Side-chain replacements in a minibinder against an Arcobacter restriction endonuclease

The target, a restriction endonuclease from an unclassified Arcobacter, or possibly one domain of it: MYNCSNIVIDFEVKVYEKVDSSDKYLDLLVYELEKPDNKYAIEFKAPMKSASGNSNQTKTRKKIYKDIARLSYLKEHNKHIINGYFFMITDEKPYFNASTKRDNTFNTSNGHSGNLSSFRNHYKLKNTFNFDFIWENIDENSIVGKFAWLKCIKV

The starting binder, 67 residues long: GKDKDKDKEREERKRKLLIFLKAAFKDILIDILNGEGNNEDDLEMQIEAAEAALERIVKRLFKRDRR

The predicted pose of the binder on its target:
Amino acid sequence: MYNCSNIVIDFEVKVYEKVDSSDKYLDLLVYELEKPDNKYAIEFKAPMKSASGNSNQTKTRKKIYKDIARLSYLKEHNKHIINGYFFMITDEKPYFNASTKRDNTFNTSNGHSGNLSSFRNHYKLKNTFNFDFIWENIDENSIVGKFAWLKCIKV
Amino acid sequence: GKDKDKDKEREERKRKLLIFLKAAFKDILIDILNGEGNNEDDLEMQIEAAEAALERIVKRLFKRDRR
Repeated sequence: MYNCSNIVIDFEVKVYEKVDSSDKYLDLLVYELEKPDNKYAIEFKAPMKSASGNSNQTKTRKKIYKDIARLSYLKEHNKHIINGYFFMITDEKPYFNASTKRDNTFNTSNGHSGNLSSFRNHYKLKNTFNFDFIWENIDENSIVGKFAWLKCIKV
Repeated sequence: GKDKDKDKEREERKRKLLIFLKAAFKDILIDILNGEGNNEDDLEMQIEAAEAALERIVKRLFKRDRR
């Protein structure tokens, strides 16, 4: 007879209402059915080109850091959240190509080490940490699909 | 015509995103279940059981305006 752990996946879970007035929902909350006090939070981004052009990359890069900060908020302020995980996939090279812009506050380029200092006060973060943007499939020399994805950032 | 080509391209992008999300979710499950120490064979079963949920995420990401 076959046995396996039961995984529960909840979508759009209201968890940020104490810190955000309008953007209150987490994408995924995951846990084992038998261990409901040990939960794992997941946020996703998938900015993609559309017929009208590129995404708003400056705004989206700030939202990427916001997502990571919100996962850190959950881990620090919700005793049932064990870890947070941030994933991203895109077909827009400026997210992973080196930036020539003067302002690097929300840089997501490949190899960049980011931090949450811009969000520390808003999300009441006591701990600081650095996280690396490690992009995969960025060598698109004519052959691969146009997607690159971020190695998961664990919080 | 061209509308059908755009629909085919969108469906292919959704399929690729689903493959990515399954692989990423496997990494999360390894992290979660590592403390249990058994039944590594369960990972693929858990991913398949979660497939409908992951498909809903993909549909939501493509429906999201984010504008």

The site was a largely hydrophobic face of target strands, including I7, I9, F11, L28, V30, Y40, I42, F44, Y85, F87, I89 and W149. Loop residues such as F147 and charged groups such as E12, E32, K35, D91 and K154 completed it. The binder laid two helices against this face, with the first making most of the contacts. All structures and binding outcomes described here were computed, not measured.

The first design introduced A24S in the first helix, where the alanine rested against target F87. The variant was predicted to lower affinity. Serine kept that contact, but probably paid for placing a hydroxyl against an aromatic face. Binder R64 also came close to target K45, a like charge.

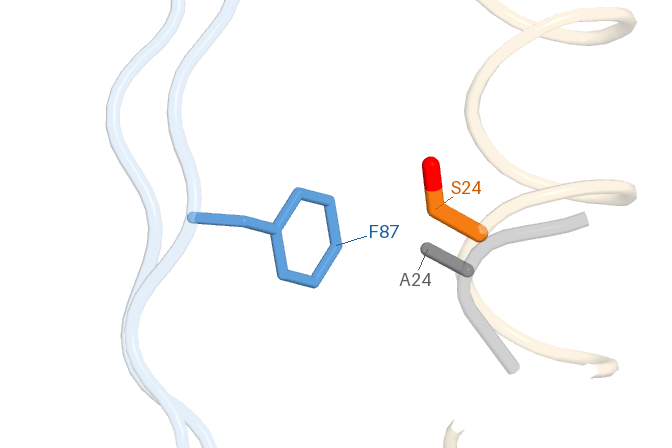
A24S beside target F87, with the old side chain in gray, the new one in orange and target residues in blue. In every panel, a dashed line is a polar contact in that particular model; the description keeps to bonds found in a majority of the models.

I28T changed a first-helix isoleucine that sat among target I42, Y85 and F87. In the model, this sequence bound far more loosely than the starting binder, and it could not be placed reliably on the target. Threonine is shorter and more polar, so it presumably filled this hydrophobic hollow poorly.

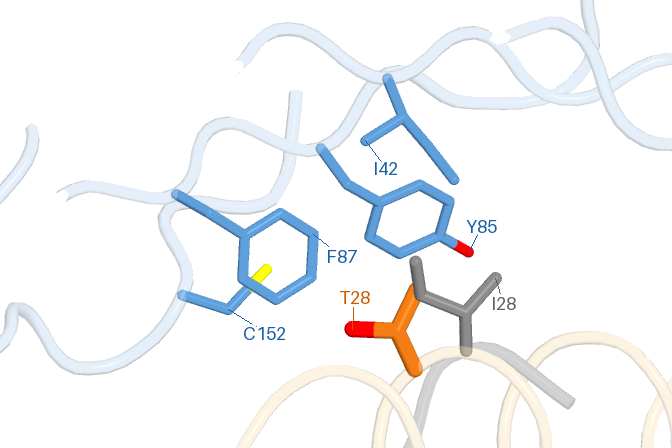
I28T with target I42, Y85, F87 and C152.

F20I replaced a first-helix ring that lay against target F87, I89 and W149. The computed complex appeared more stable than the starting one. Isoleucine kept I89 and W149, gave up F87 and reached F147. The binder shifted, bringing its L17, I28 and D31 against target F147, C152 and K154, respectively, although its R60 lost nonpolar contact with target E12. The smaller aliphatic side chain may have let the helix settle better. This design became the current lead.

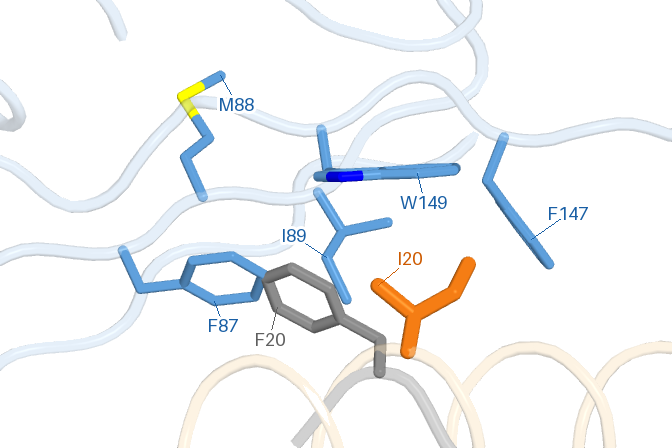
F20I with target F87, I89, F147 and W149.

On that background, I32V shortened a first-helix residue touching target Y40 and Y85. The binder was expected to grip more loosely than the current lead. Valine reached only Y40, while binder L17 and D31 lost their snug contacts with target F147 and K154. The missing carbon seemed to be needed to span the two tyrosines.

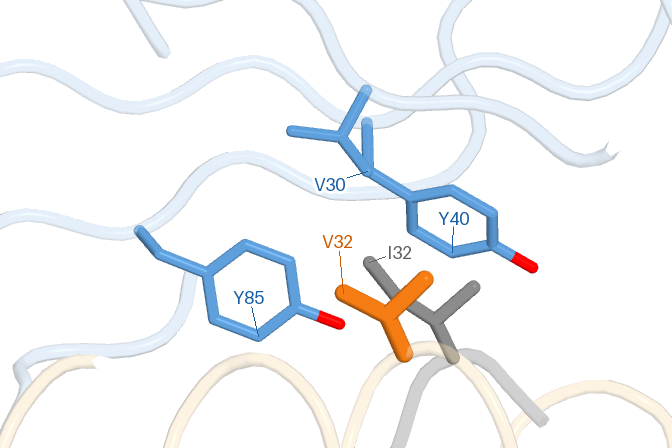
I32V with target V30, Y40 and Y85.

A24S was then made alongside I20, with the alanine still facing target F87. It was predicted to be detrimental to binding. Serine again touched F87, and no other contacts changed. Seeing this on both backgrounds suggested a preference for a nonpolar side chain, though serine's lower helix propensity could also have contributed.

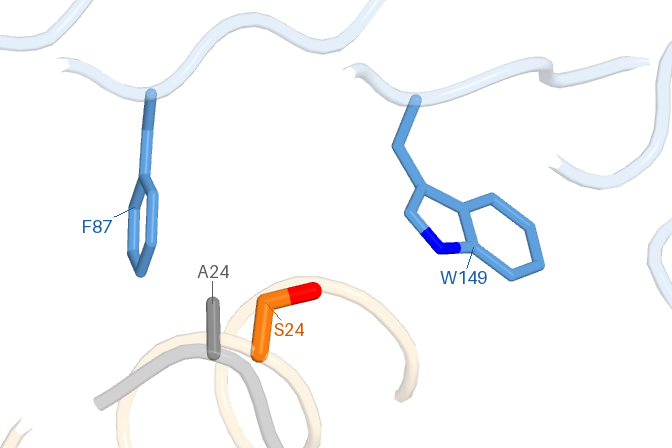
A24S with target F87 and W149.

L61Q altered a second-helix leucine that contacted target F44 in the current lead. In modelled binding, it was inferior to that lead. Glutamine touched target A46 instead, so the likely cost was trading a leucine-aromatic contact for a polar side chain that found no hydrogen-bonding partner on the target.

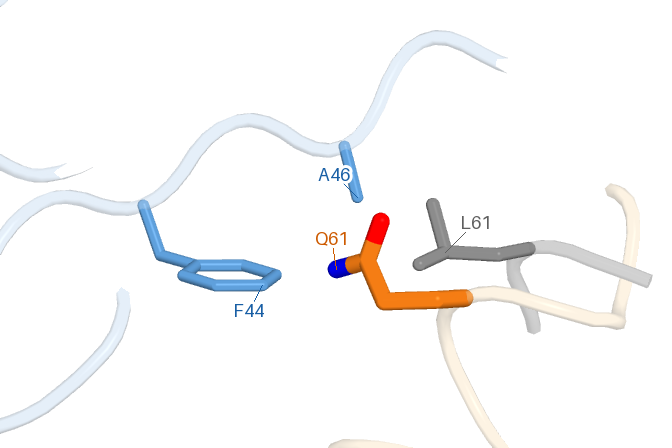
L61Q with target F44 and A46.

I57H changed another second-helix residue lying against target F44. This variant was predicted to enhance affinity greatly. Histidine met target F11 and E12, and the binder shifted. Its F25 gained target L28, and its E36 formed hydrogen bonds with target N38 and, through the backbone, K35. Meanwhile, binder R60 lost its salt bridge to target E12, and binder L61 and D31 lost nonpolar contacts with target F44 and K154. A flat, polar ring plausibly suited the boundary between a phenylalanine and a glutamate, but the new seating may have mattered as much. The F20I+I57H design became the current lead.

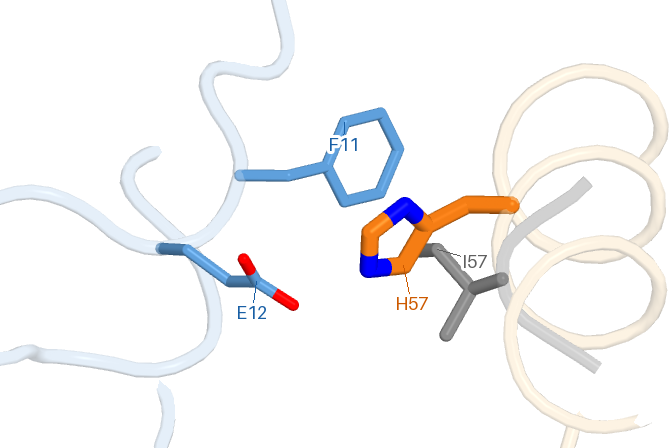
I57H with target F11 and E12, the old binder laid onto the new pose.

I28V trimmed the isoleucine now surrounded by target I42, Y85, F87 and C152. The sequence was computed to bind far more loosely than the current lead, with no dependable binding arrangement. Valine is nonpolar, so threonine's polarity was probably not the whole explanation earlier. Both replacements lacked the terminal carbon with which isoleucine apparently filled this hollow.

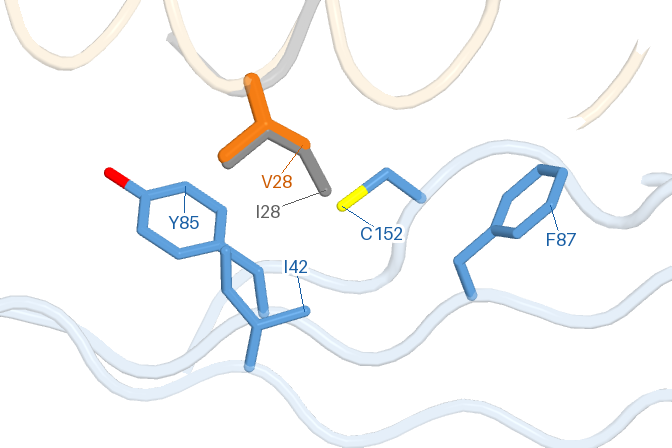
I28V with target I42, Y85, F87 and C152.

A50F enlarged a second-helix alanine that only grazed target I7 and I9. The modelled complex appeared much less stable than that of the current lead, and the binder's placement became uncertain. A light contact need not mean spare room, and the ring was probably too large for the space between helix and strand.

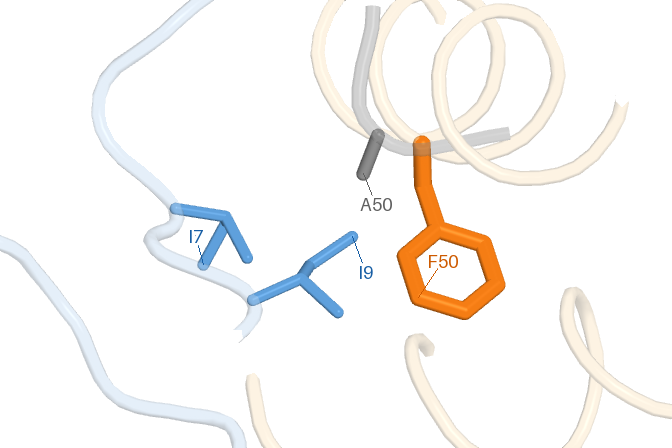
A50F with target I7 and I9.

I32V was applied to the current lead, whose isoleucine now touched target V30 as well as Y40 and Y85. The predicted grip was far looser, and no trustworthy pose emerged. The penalty exceeded that seen before I57H, perhaps because the reseated binder depended more on this side chain's full reach.

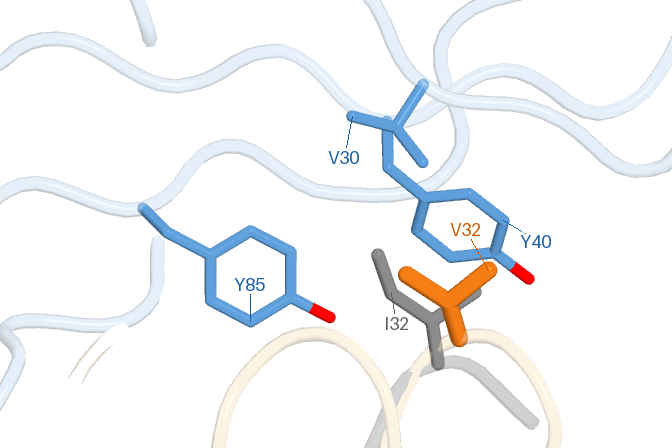
I32V with target V30, Y40 and Y85.

E9H replaced a glutamate early in the first helix that had no lasting contact with the target. It was predicted to be neutral for binding. Histidine made no lasting contact either, consistent with a position outside the interface, and the replacement was not carried forward.

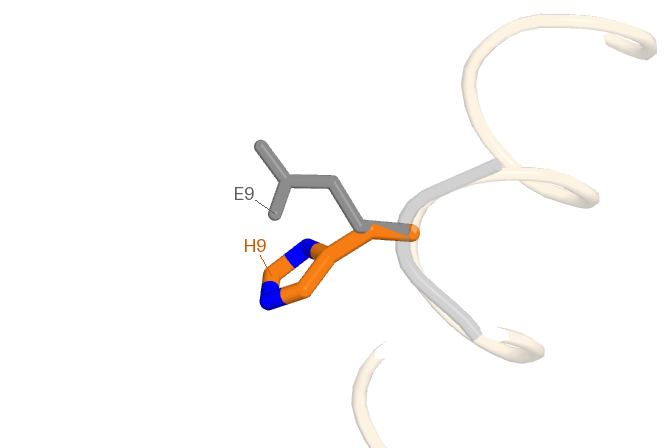
E9H, with no target residue near enough to be drawn.

D27Q removed the charge from a first-helix aspartate that likewise had no persistent target partner. Its computed binding was far inferior to that of the current lead, and the model could not settle on a pose. The interface contacts did not explain this result.

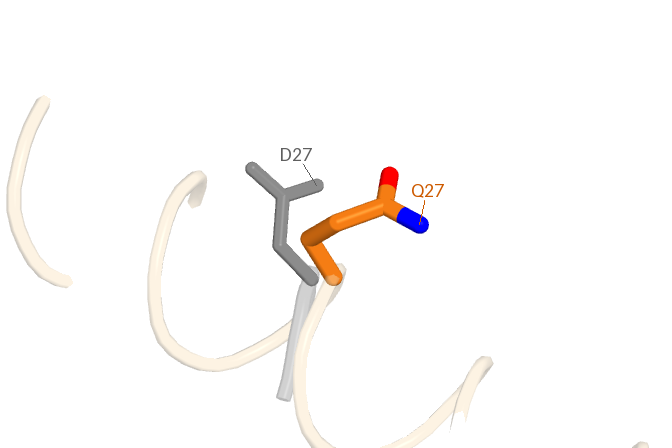
D27Q, with no target residue near enough to be drawn.

Q46I changed a second-helix glutamine lying against target S5 and I7. The variant was predicted to lower affinity sharply. Isoleucine kept both neighbours, but binder F25 lost target L28 and V30, and binder E36 lost its close fit with target N38 while coming against target E32. The branched, nonpolar side chain may have sat differently at this partly polar edge and disturbed the first helix's seating.

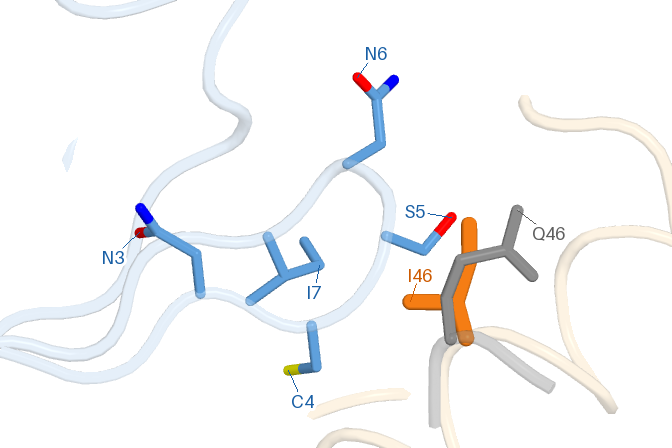
Q46I with target C4, S5, N6 and I7.

E36D shortened the glutamate at the end of the first helix, which formed a salt bridge and a backbone hydrogen bond with target K35 and hydrogen bonds with target N38 and Y40. In the model, this sequence bound far more loosely than the current lead. Aspartate kept the salt bridge and, like glutamate, lay near the negative charge of target E32, but the hydrogen bonds disappeared. Binder N38 also lost its hydrogen bond to target E32, and binder F25 lost target V30. Charge alone seemed insufficient without glutamate's reach.

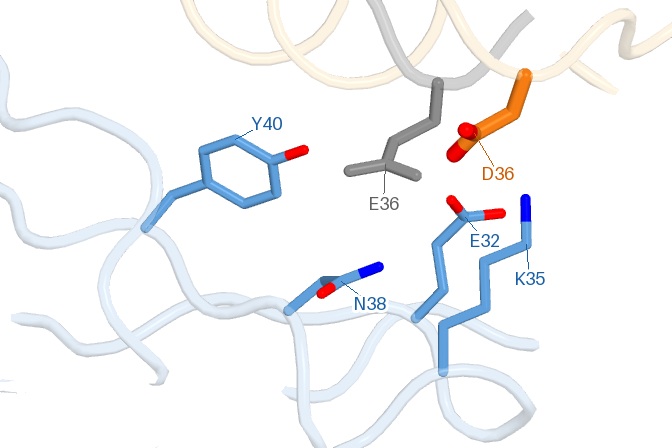
E36D with target E32, K35, N38 and Y40.

I32W put a large ring system where isoleucine met target V30, Y40 and Y85. The computed complex appeared far less stable than that of the current lead, and its geometry was unreliable. Tryptophan probably overfilled the space that valine had underfilled, suggesting a narrow size preference.

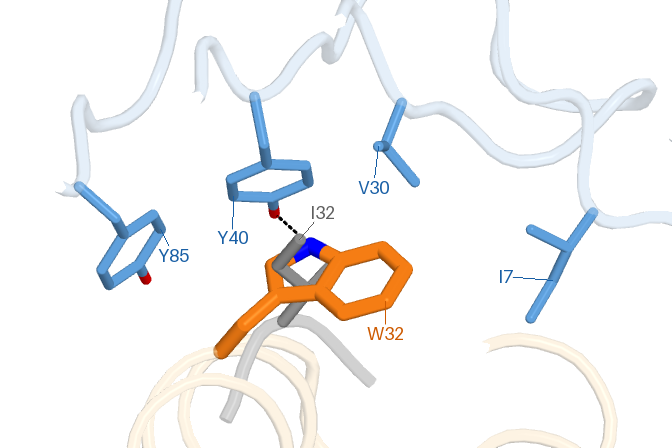
I32W with target I7, V30, Y40 and Y85.

F25Y added a hydroxyl to the first-helix ring nestled among target I9, L28, V30 and I42. The binder was expected to grip far more loosely than the current lead, and no convincing pose was found. Those side chains are all aliphatic, so a hydroxyl would likely have been crowded and left without a hydrogen-bonding partner.

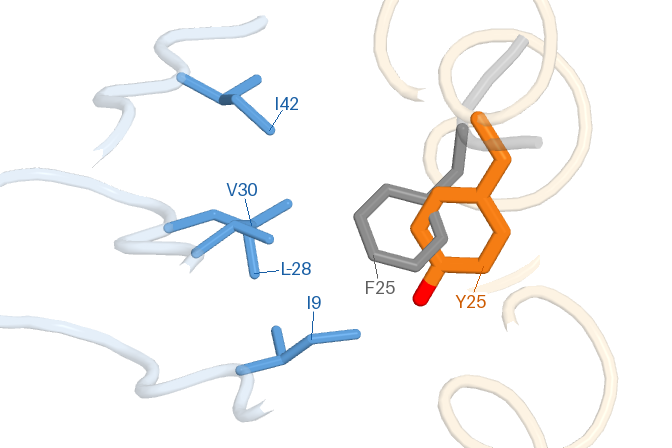
F25Y with target I9, L28, V30 and I42.

H57L returned an aliphatic side chain to the position where histidine touched target F11 and E12. It was predicted to be strongly detrimental. Leucine kept F11 but exchanged E12 for target L28. Binder K16 and L54 lost target V144 and L28, respectively, while binder R60 regained its salt bridge to E12 and binder D31 its close fit with target K154. Histidine had now outperformed both isoleucine and leucine, suggesting that its polar ring, and the seating that came with it, outweighed those regained contacts.

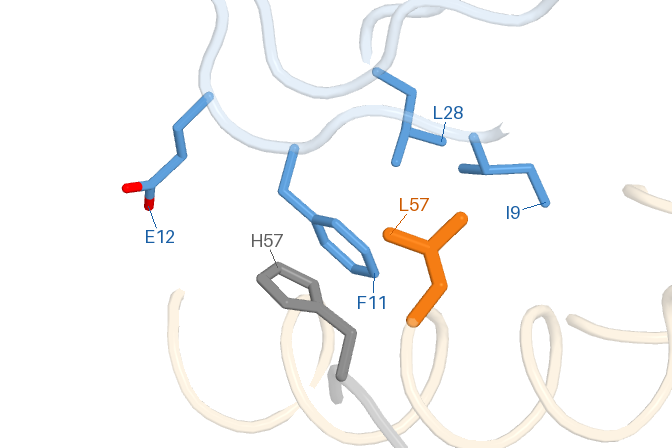
H57L with target I9, F11, E12 and L28.

F25K placed a charged side chain where phenylalanine contacted target I9, L28, V30 and I42. Modelled binding was far inferior to that of the current lead, with no reliable placement. Lysine would have given up the ring's broad surface and buried an unpaired charge. Like tyrosine, it presumably brought a polar group into a patch that could not accommodate one.

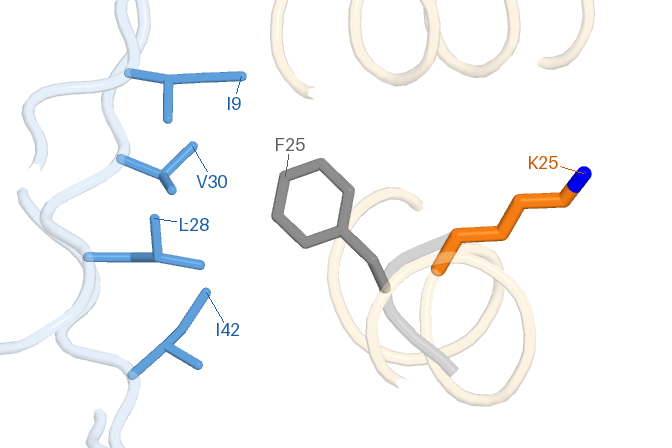
F25K with target I9, L28, V30 and I42.

A53M lengthened a second-helix alanine that just brushed target I9 and F11. The variant was predicted to lower affinity markedly. Methionine did make firmer contact with I9, and binder L29 and D31 came against target I7 and K154. However, binder F25 lost target L28 and V30, and binder R64 lost its salt bridge to target E12. The extra bulk probably wedged the binder out of its preferred position.

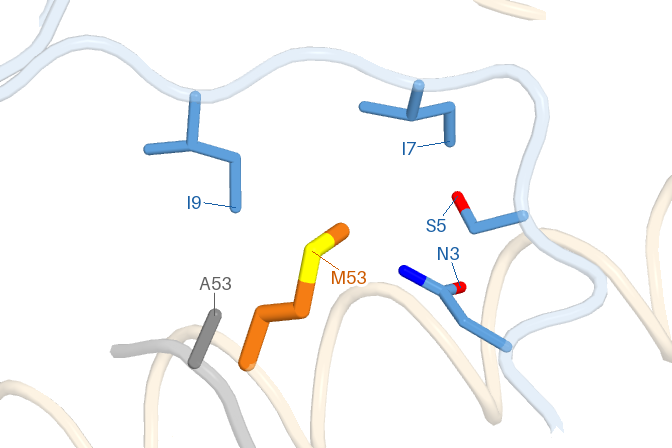
A53M with target I7 and I9, along with N3 and S5.

The best design overall was F20I+I57H, which was predicted to bind far better than the starting binder and had a confidently modelled interface.

Its sequence: GKDKDKDKEREERKRKLLIILKAAFKDILIDILNGEGNNEDDLEMQIEAAEAALERHVKRLFKRDRR

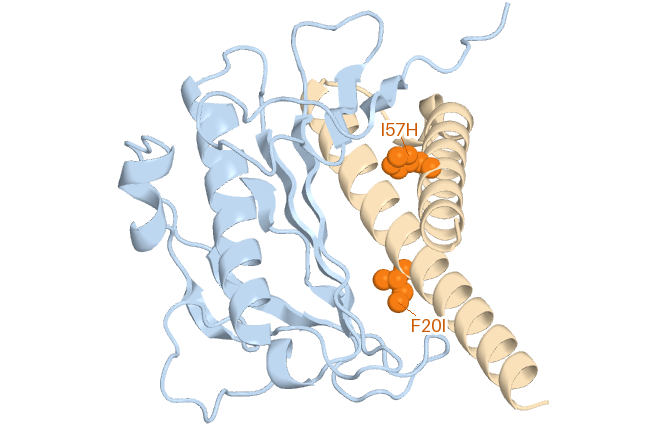
The whole final complex, with the target in pale blue, the binder in pale orange and the side chains that differ from the start as orange spheres.

For this target, the predictions favored a closely fitted nonpolar stripe along the binder's first helix. That meant isoleucine rather than phenylalanine at 20, against target I89, V144, F147 and W149, and alanine rather than serine at 24, over target F87. It also meant phenylalanine at 25, among the target's aliphatic strand residues, and full-length isoleucines at 28 and 32, flanking target Y85. On the second helix, they favored histidine at 57 beside target F11 and E12, small residues at 50 and 53, glutamine over isoleucine at 46 and, on the one background tested, leucine over glutamine at 61.

At the rim, the predictions favored a glutamate at binder position 36, long enough to reach target K35, N38 and Y40. Salt bridges from binder R13, D31 and R64 to target D91, K154 and E12 were present in the final model but were not tested directly. The changes to avoid were polar groups in the hydrophobic stripe, shorter side chains at 28, 32 or 36, and added bulk at 32, 50 or 53. Binder position 9 tolerated histidine, but the predictions favored keeping D27, even though it made no lasting contact with the target.